Q: Which surface of the target does this binder cover? The target is a fibronectin type-III domain from an arthropod protein, and the binder is a nanobody.

Target: MALPYSPTNLRISDVTPTSVYLSWIYDGPIEDLRYFVIQYKAKDSNSNYEEISGVSTHFYTVTKLNPYTEYEFYVLAENHAGRGPPSVPAFMTTGETGD
Starting nanobody: EVQLVESGGGLVQAGGSLRLSCAASGFTFSIIMMYWYRQAPGKEREWVAAITNTGRIFYADSVKGRFTISRDNSKNTVYLQMNSLKPEDTAVYYCNVGVLVSTFLTRQYWGQGTQVTVSS

Predicted structure:
Amino acid sequence: MALPYSPTNLRISDVTPTSVYLSWIYDGPIEDLRYFVIQYKAKDSNSNYEEISGVSTHFYTVTKLNPYTEYEFYVLAENHAGRGPPSVPAFMTTGETGD
Amino acid sequence: EVQLVESGGGLVQAGGSLRLSCAASGFTFSIIMMYWYRQAPGKEREWVAAITNTGRIFYADSVKGRFTISRDNSKNTVYLQMNSLKPEDTAVYYCNVGVLVSTFLTRQYWGQGTQVTVSS
């Protein structure tokens, strides 16, 4: 069984100091698809990527982010054969606190 | 004009090695992701490996430990070092790049492919 397709058109919107809204397109097979996985971290950090799995929608609000911090986001699809290729990454700097 | 030129394919015996290259040109852009795919006769195109502009690397399980993707930003070139080649690695190998075309949109471009044939 083939791996799922890469999600495309990963977009970031509704940016706040601590959250972002992600949306993407998936043109691959749906019947074998289990869910999407979001991976992210602060750009240029040495930390491991944070992961949100089990996403059944083509959008998601990522929360608990640090203010005024540039983050790198990927989305990938998973089926019973495993995880497919990641999307082209998207980058966004969260808002500043206050005002 | 965007151009992707793959090279390095050829005929090799099982257990052997090849190094593929993909040179990208014609962009004014941010190439932020480079992928290798392959397609064997009668099969769907399948993903092999990916590398980001920051050096994060991803592999399909079928090639982990045998293939190594790398990137030379000074030459806008991505490489695929293929070791311990097996007959099932026989395919046309394609380079695919992702670029930012706007704040909210990315686009992908494909090369013409290079043939890899692994004989037993």

A: Mostly a proline-rich loop, target residues G84 to P89, along with strand residues R11, Q39 and Y74 and loop residues L3 and Y49. In the binder's CDR1, I32 and M33 lie against V88 and P89, and M33 also reaches Y74. Y35 touches P85 and hydrogen-bonds to the backbone of P86 and V88. Framework residue W47 covers L3, G84 and P85. In CDR2, T52 touches Y74, R56 hydrogen-bonds to Q39 and contacts Y49 and Y74, and F58 sits against Y74 and P86. In CDR3, F104 meets R11. Numbers simply count along each chain. All structures and outcomes here are computed, not measured, and may be mistaken.

Q: Take Y35V in CDR1 together with L105W in CDR3. How does that mutant do?

A: Predicted affinity falls sharply, so the starting design stays the best design so far. Y35 supplies a ring against the target's P85 and hydrogen bonds to the backbone of P86 and V88; L105 has no steady contact. The mutant has no dependable modelled placement, so its new contacts can't be read. Valine can't make a side-chain hydrogen bond, which probably hurts, but L105W may share the blame.

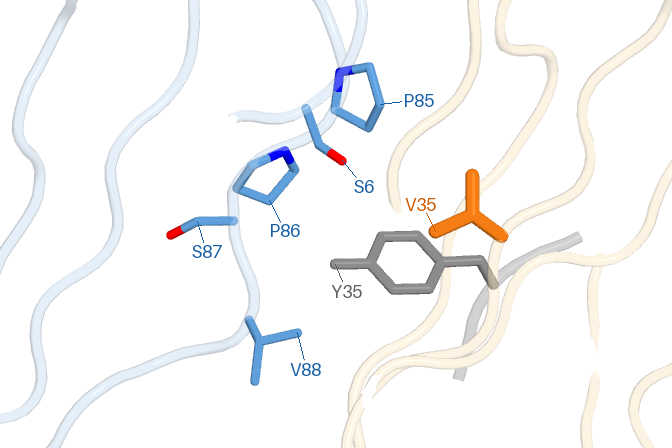
Close-up of Y35V near target residues P85, P86 and V88, with the old side chain gray, the new one orange and the target blue. Throughout, dashed lines are the polar contacts of just the one model drawn; the text follows the consensus of the predictions, so the two can differ.

Q: Next, F29D in CDR1 and R107K in CDR3?

A: This mutant is superior by the score, and both swaps carry forward. Neither position steadily touches the target before or after, so the contacts don't explain the predicted gain. Nor can it be assigned to one swap: F29D trades a greasy ring for a negative charge, while R107K keeps a positive one.

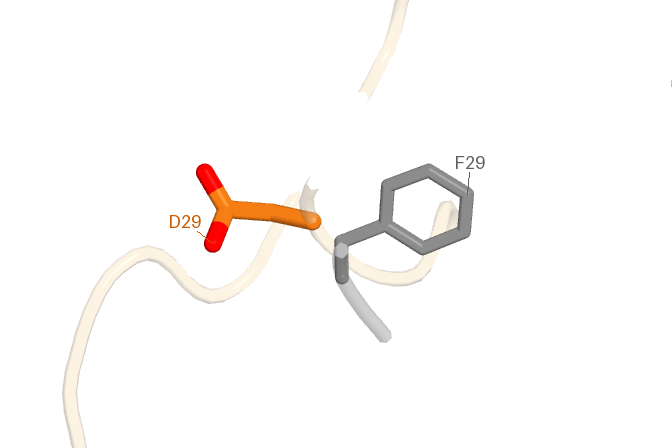
Close-up of F29D, with no target residue close enough to be drawn.

Q: What about R56L in CDR2?

A: It is far inferior by the score and is dropped. R56 hydrogen-bonds to the target's Q39 and lies along Y49 and Y74. L56 still touches both tyrosines but loses the bond to Q39, and the binder's A50 gaining P86 doesn't make up for it. The likely cost is arginine's polar, charged end, which leucine lacks.

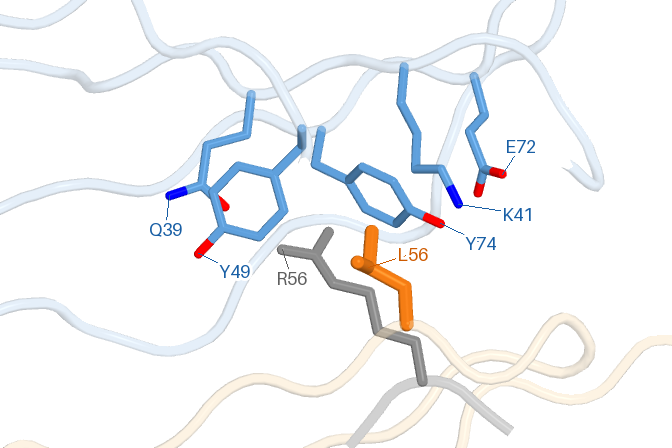
Close-up of R56L near target residues Q39, Y49 and Y74.

Q: And F58L in CDR2 with F104H in CDR3?

A: Predicted affinity falls, and neither swap is kept. F58 touches the target's Y74 and P86, but L58 keeps only P86. F104 sits against R11, whereas H104 moves to I12 and M92, with a backbone-to-backbone hydrogen bond to I12. Binder residues M33 and T52 also lose Y74, and W47 loses G84. New contacts from Y35 and Y37 to S6, and from L100 to F91, don't compensate. Losing so much contact with Y74 probably matters, but the two swaps can't be separated here.

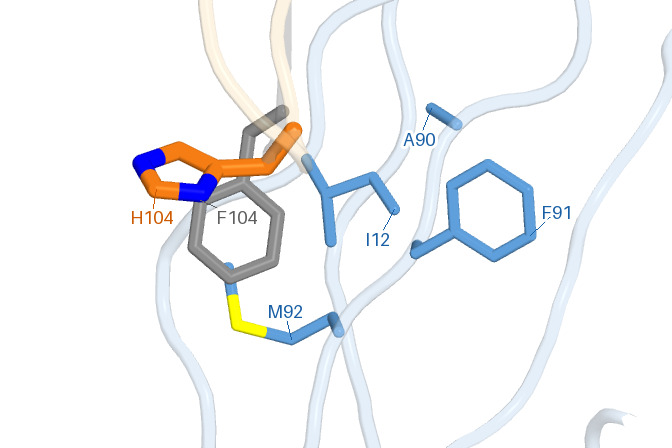
Close-up of F104H near target residues I12, F91 and M92, with the old binder laid onto the new pose.

Q: Now M33Y in CDR1 plus F58W in CDR2?

A: Far inferior by the score, so the best design so far is unchanged. In it, M33 touches the target's Y74 and V88, and F58 touches Y74 and P86. With both swaps, the model no longer settles on a trustworthy placement. Two bulkier side chains may crowd this surface, though which one matters more is unknown.

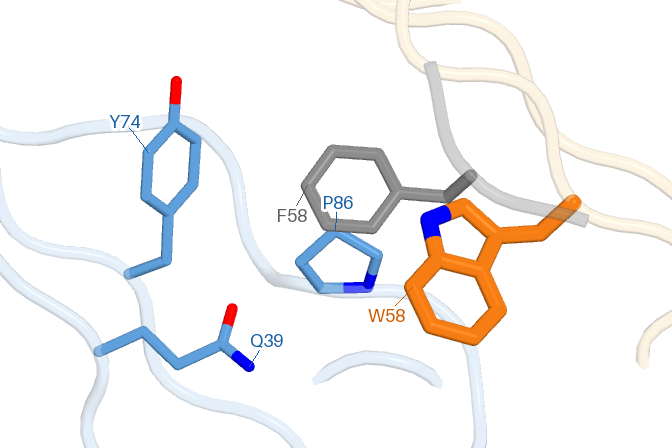
Close-up of F58W near target residues Q39, Y74 and P86.

Q: How does T52Y in CDR2 fare?

A: Predicted affinity drops steeply, and T52 stays. The threonine is a small side chain touching the target's Y74. With tyrosine there, the predicted placement is too uncertain to interpret. Size is the likeliest problem, since tyrosine keeps a hydroxyl but is much larger.

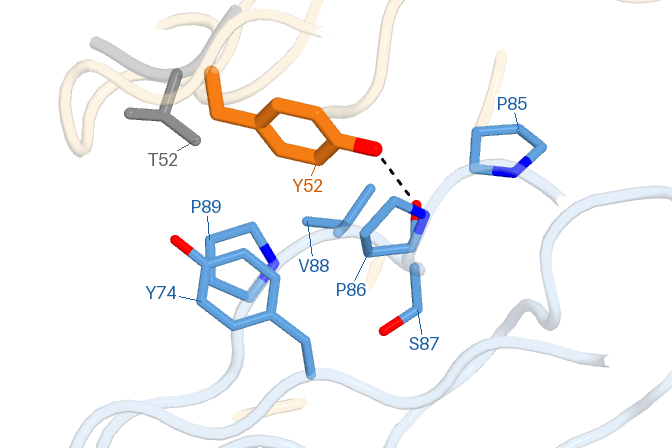
Close-up of T52Y near target residues Y74, P86 and V88.

Q: What does F58L do without a second swap?

A: It is far inferior by the score, and F58 remains. L58 holds on to the target's P86 but loses Y74, and the binder's M33 loses Y74 as well. F104 gains M92, which isn't enough. Leucine has no aromatic ring to set against Y74, a probable reason for the predicted loss.

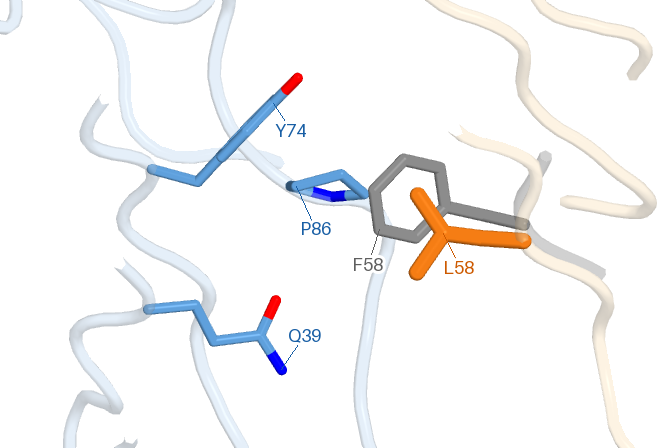
Close-up of F58L near target residues Q39, Y74 and P86.

Q: Y35R in CDR1 with R56K in CDR2?

A: This mutant's predicted affinity is much lower, and both swaps are discarded. In the best design so far, Y35 touches the target's P85 and hydrogen-bonds to the backbone of P86, while R56 bonds to Q39 and contacts Y49 and Y74. The mutant's placement can't be trusted, so the fate of those contacts is unclear. Y35R puts a charge where a ring met a proline, which may not suit the site, but R56K is untested by itself.

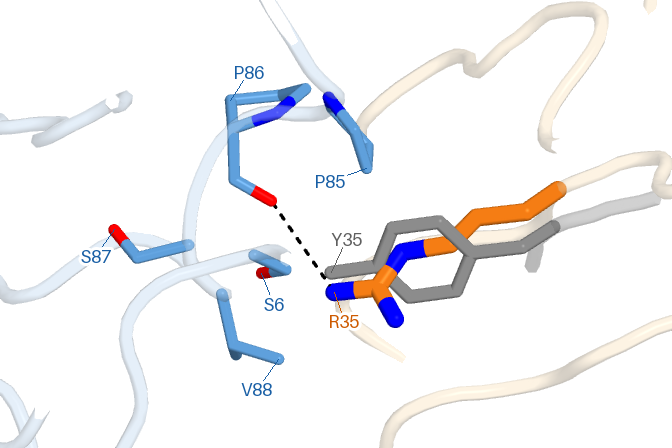
Close-up of Y35R near target residues P85, P86 and V88.

Q: Y35F only removes a hydroxyl. What happens?

A: By the score it is far inferior, and Y35 stays. The ring is kept, but phenylalanine can't make the side-chain hydrogen bond to the backbone of the target's P86. The model again gives no reliable placement. The missing hydroxyl is the natural suspect, as it is all that changed.

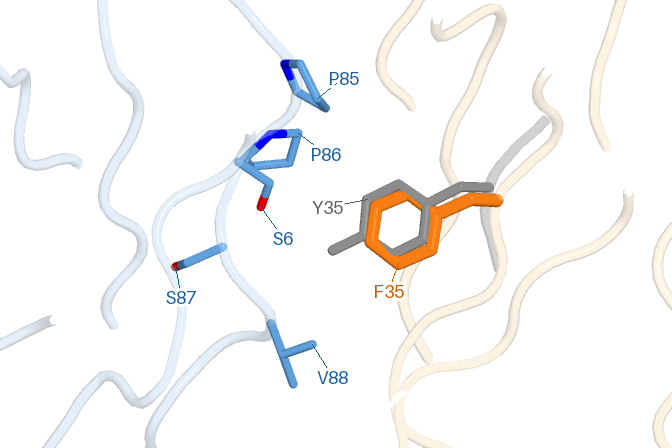
Close-up of Y35F near target residues P85, P86 and V88.

Q: And F58Y, which adds one?

A: Predicted affinity falls, though the ring is still there. Y58 touches the target's P86 but not Y74. Binder residues M33 and T52 also lose Y74, and R56 loses its hydrogen bond to Q39. Y35 gains S6, and Y37 gains Y5 and a hydrogen bond to the backbone of S6, without making up the difference. The extra polar group probably suits this greasy spot poorly. F58 is retained.

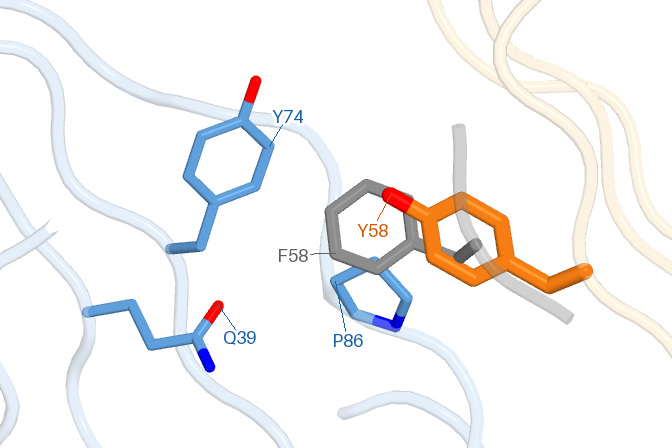
Close-up of F58Y near target residues Q39, Y74 and P86.

Q: T52S in CDR2?

A: Predicted affinity rises strongly, and S52 joins the best design so far. T52 only touched the target's Y74; S52 touches it and hydrogen-bonds to it too. Elsewhere in the binder, M33 gains P89 but loses Y74, A50 gains P86 and T54 gains F91. Serine keeps the hydroxyl on a smaller side chain, which may let it fit better.

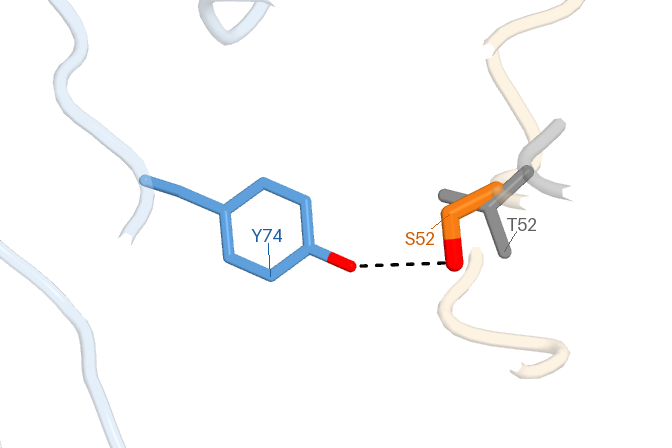
Close-up of T52S beside target residue Y74.

Q: I32L in CDR1 with F104Y in CDR3?

A: The mutant is superior by the score, and both swaps are kept. L32 touches the target's V88 and P89 just as I32 did, and Y104 still meets R11. The visible gains are at other binder residues: M33 reaches Y74 and P86, and W47 reaches P86. Both swaps are mild, one greasy for greasy and one aromatic for aromatic. Which of them helps can't be told.

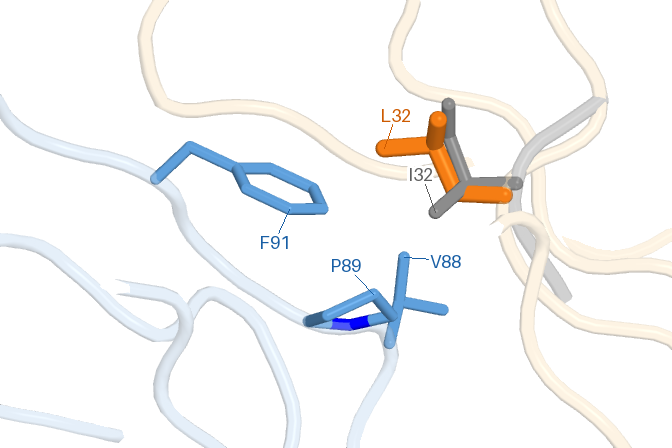
Close-up of I32L near target residues V88, P89 and F91.

Q: Y35F again, now with L105F in CDR3?

A: Predicted affinity falls, and both swaps are rejected. F35 still touches the target's P85 but loses the hydrogen bonds Y35 makes to the backbone of P86 and V88. F105 only grazes N9, as L105 does. The lost hydroxyl is again the likely cause, though L105F can't be ruled out.

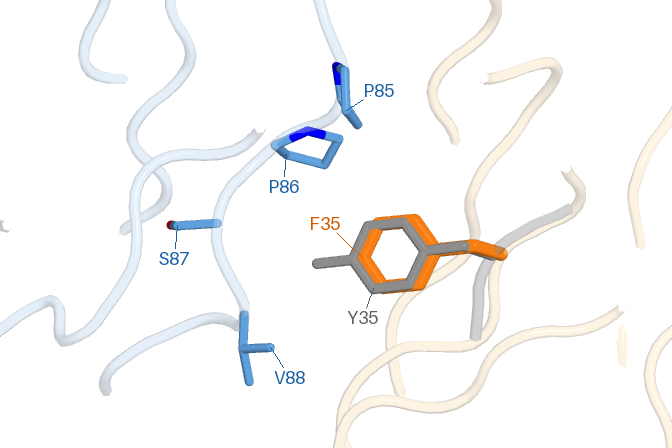
Close-up of Y35F near target residues P85, P86 and V88.

Q: L105T by itself?

A: The score hardly moves, and L105 stays. Leucine has only a glancing contact with the target's N9, and threonine has no steady one. With so little contact at stake, a neutral prediction is unsurprising.

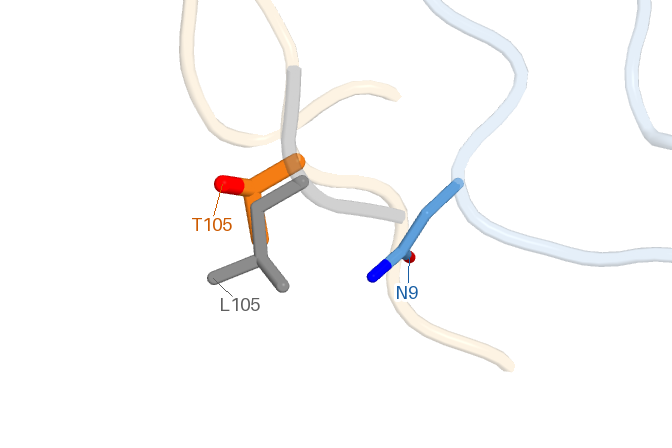
Close-up of L105T near target residue N9.

Q: N53T in CDR2?

A: Predicted affinity is essentially unchanged, so N53 is left in place. N53 brushes the target's P89 and F91; T53 makes a firmer contact with F91, and the binder's T54 gains K43. These small additions don't register as an improvement.

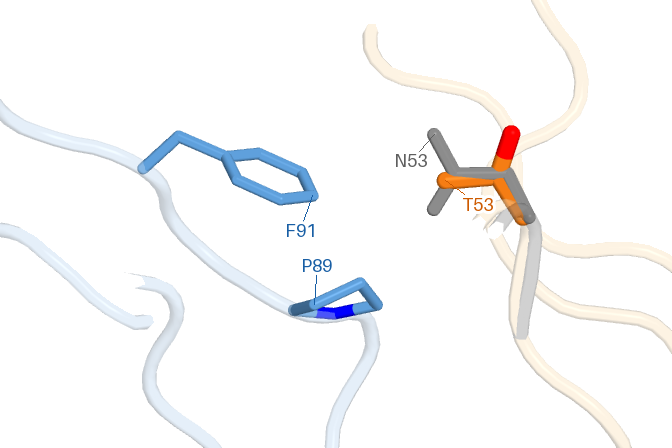
Close-up of N53T near target residues P89 and F91.

Q: S52P in CDR2 with Y104F in CDR3?

A: Far inferior by the score, and neither is adopted. S52 touches and hydrogen-bonds to the target's Y74, whereas P52 merely grazes it. F104 still meets R11. Binder residue M33 loses P86, and T54 loses its contact and hydrogen bond with E72, while R56 gains a backbone hydrogen bond to Y49. Proline has no hydroxyl to replace serine's, a plausible part of the loss, though the swaps came together.

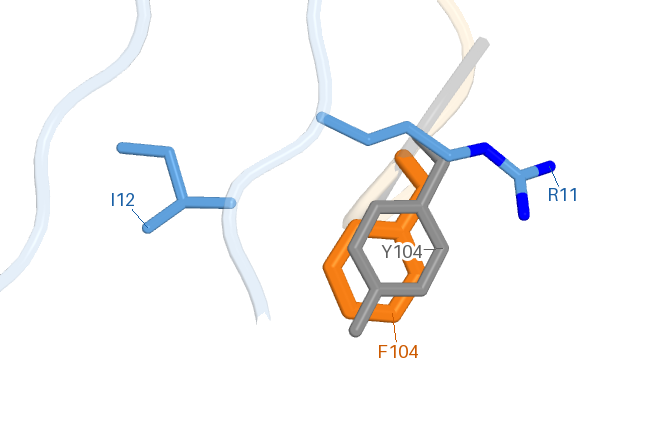
Close-up of Y104F near target residues R11 and I12.

Q: T54N, also in CDR2?

A: Predicted affinity falls, and T54 stays. T54 hydrogen-bonds to the target's E72 and Y74 and also rests on E72 and F91. N54 keeps only the hydrogen bond to E72. Asparagine is polar but lacks threonine's methyl group, which may explain the weaker hold on F91.

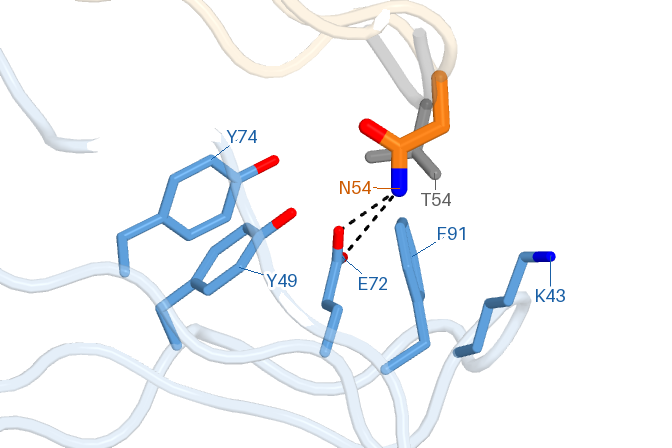
Close-up of T54N near target residues E72, Y74 and F91.

Q: M33Y in CDR1 with F58N in CDR2?

A: Predicted affinity plunges, and both swaps are refused. M33 touches the target's Y74, P86, V88 and P89; F58 touches Y74, L76 and P86. The mutant has no placement worth reading. Replacing a greasy ring with polar asparagine probably costs contact, but M33Y may contribute.

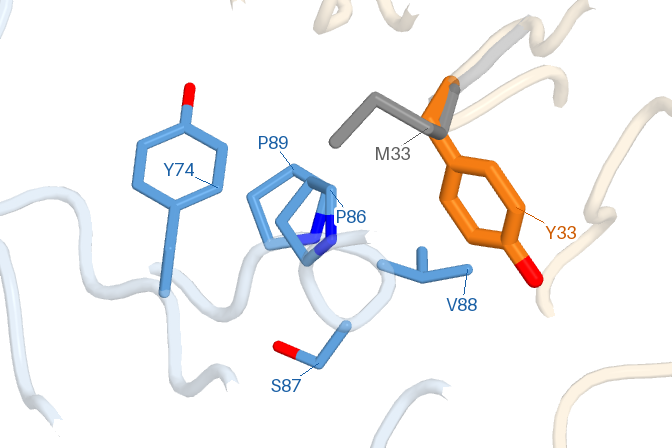
Close-up of M33Y near target residues Y74, P86, V88 and P89, with the variant laid onto the earlier design's pose.

Q: G98A in CDR3?

A: It is level with the best design so far by the score, and G98 stays. Both residues just graze the target's V88. The binder's Y35 gains contact with P86, while M33 and T106 lose V88. One added methyl group makes little predicted difference.

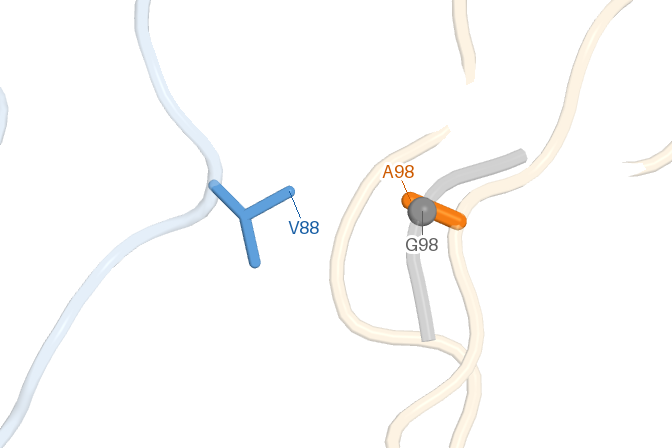
Close-up of G98A near target residue V88.

Q: So which design ends up best, and what does this target want from a binder?

A: The best is the starting nanobody with F29D, I32L, T52S, F104Y and R107K, predicted to be far superior to the start.

Final nanobody: EVQLVESGGGLVQAGGSLRLSCAASGFTDSILMMYWYRQAPGKEREWVAAISNTGRIFYADSVKGRFTISRDNSKNTVYLQMNSLKPEDTAVYYCNVGVLVSTYLTKQYWGQGTQVTVSS

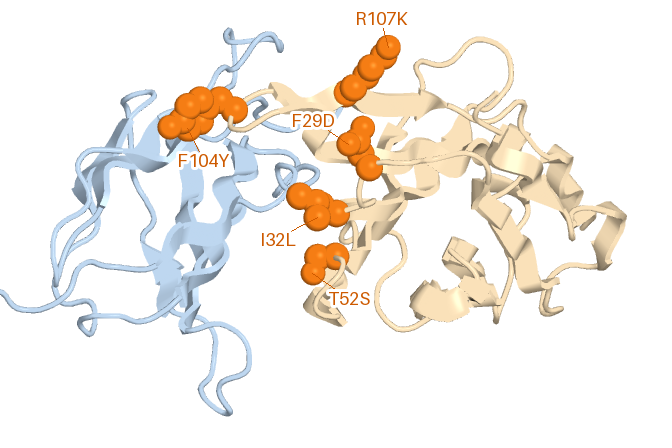
The whole final complex, target pale blue and binder pale orange, with the side chains that differ from the start as orange spheres.

The predictions favor a greasy, aromatic surface against the target's proline-rich loop and Y74, with a few well-placed polar groups. Position 35 wants tyrosine, both ring and hydroxyl: even phenylalanine is inferior. Position 58 wants phenylalanine, since leucine and tyrosine each lose alone; tryptophan and asparagine failed only alongside M33Y, so they and M33Y remain unresolved. Position 56 wants arginine rather than leucine, while lysine was never isolated. Position 52 wants a small hydroxyl side chain, serine over threonine, and not bulky tyrosine; proline also failed, but with a partner. Position 54 favors threonine over asparagine.

L32 and Y104 arrived together, as did D29 and K107, so their separate worth is unknown. Positions 53, 98 and 105 tolerate the small single swaps N53T, G98A and L105T, and offer little predicted gain. What to avoid is bulk at 52, and any loss of Y35's hydroxyl, R56's hydrogen bond to Q39 or F58's contact with Y74.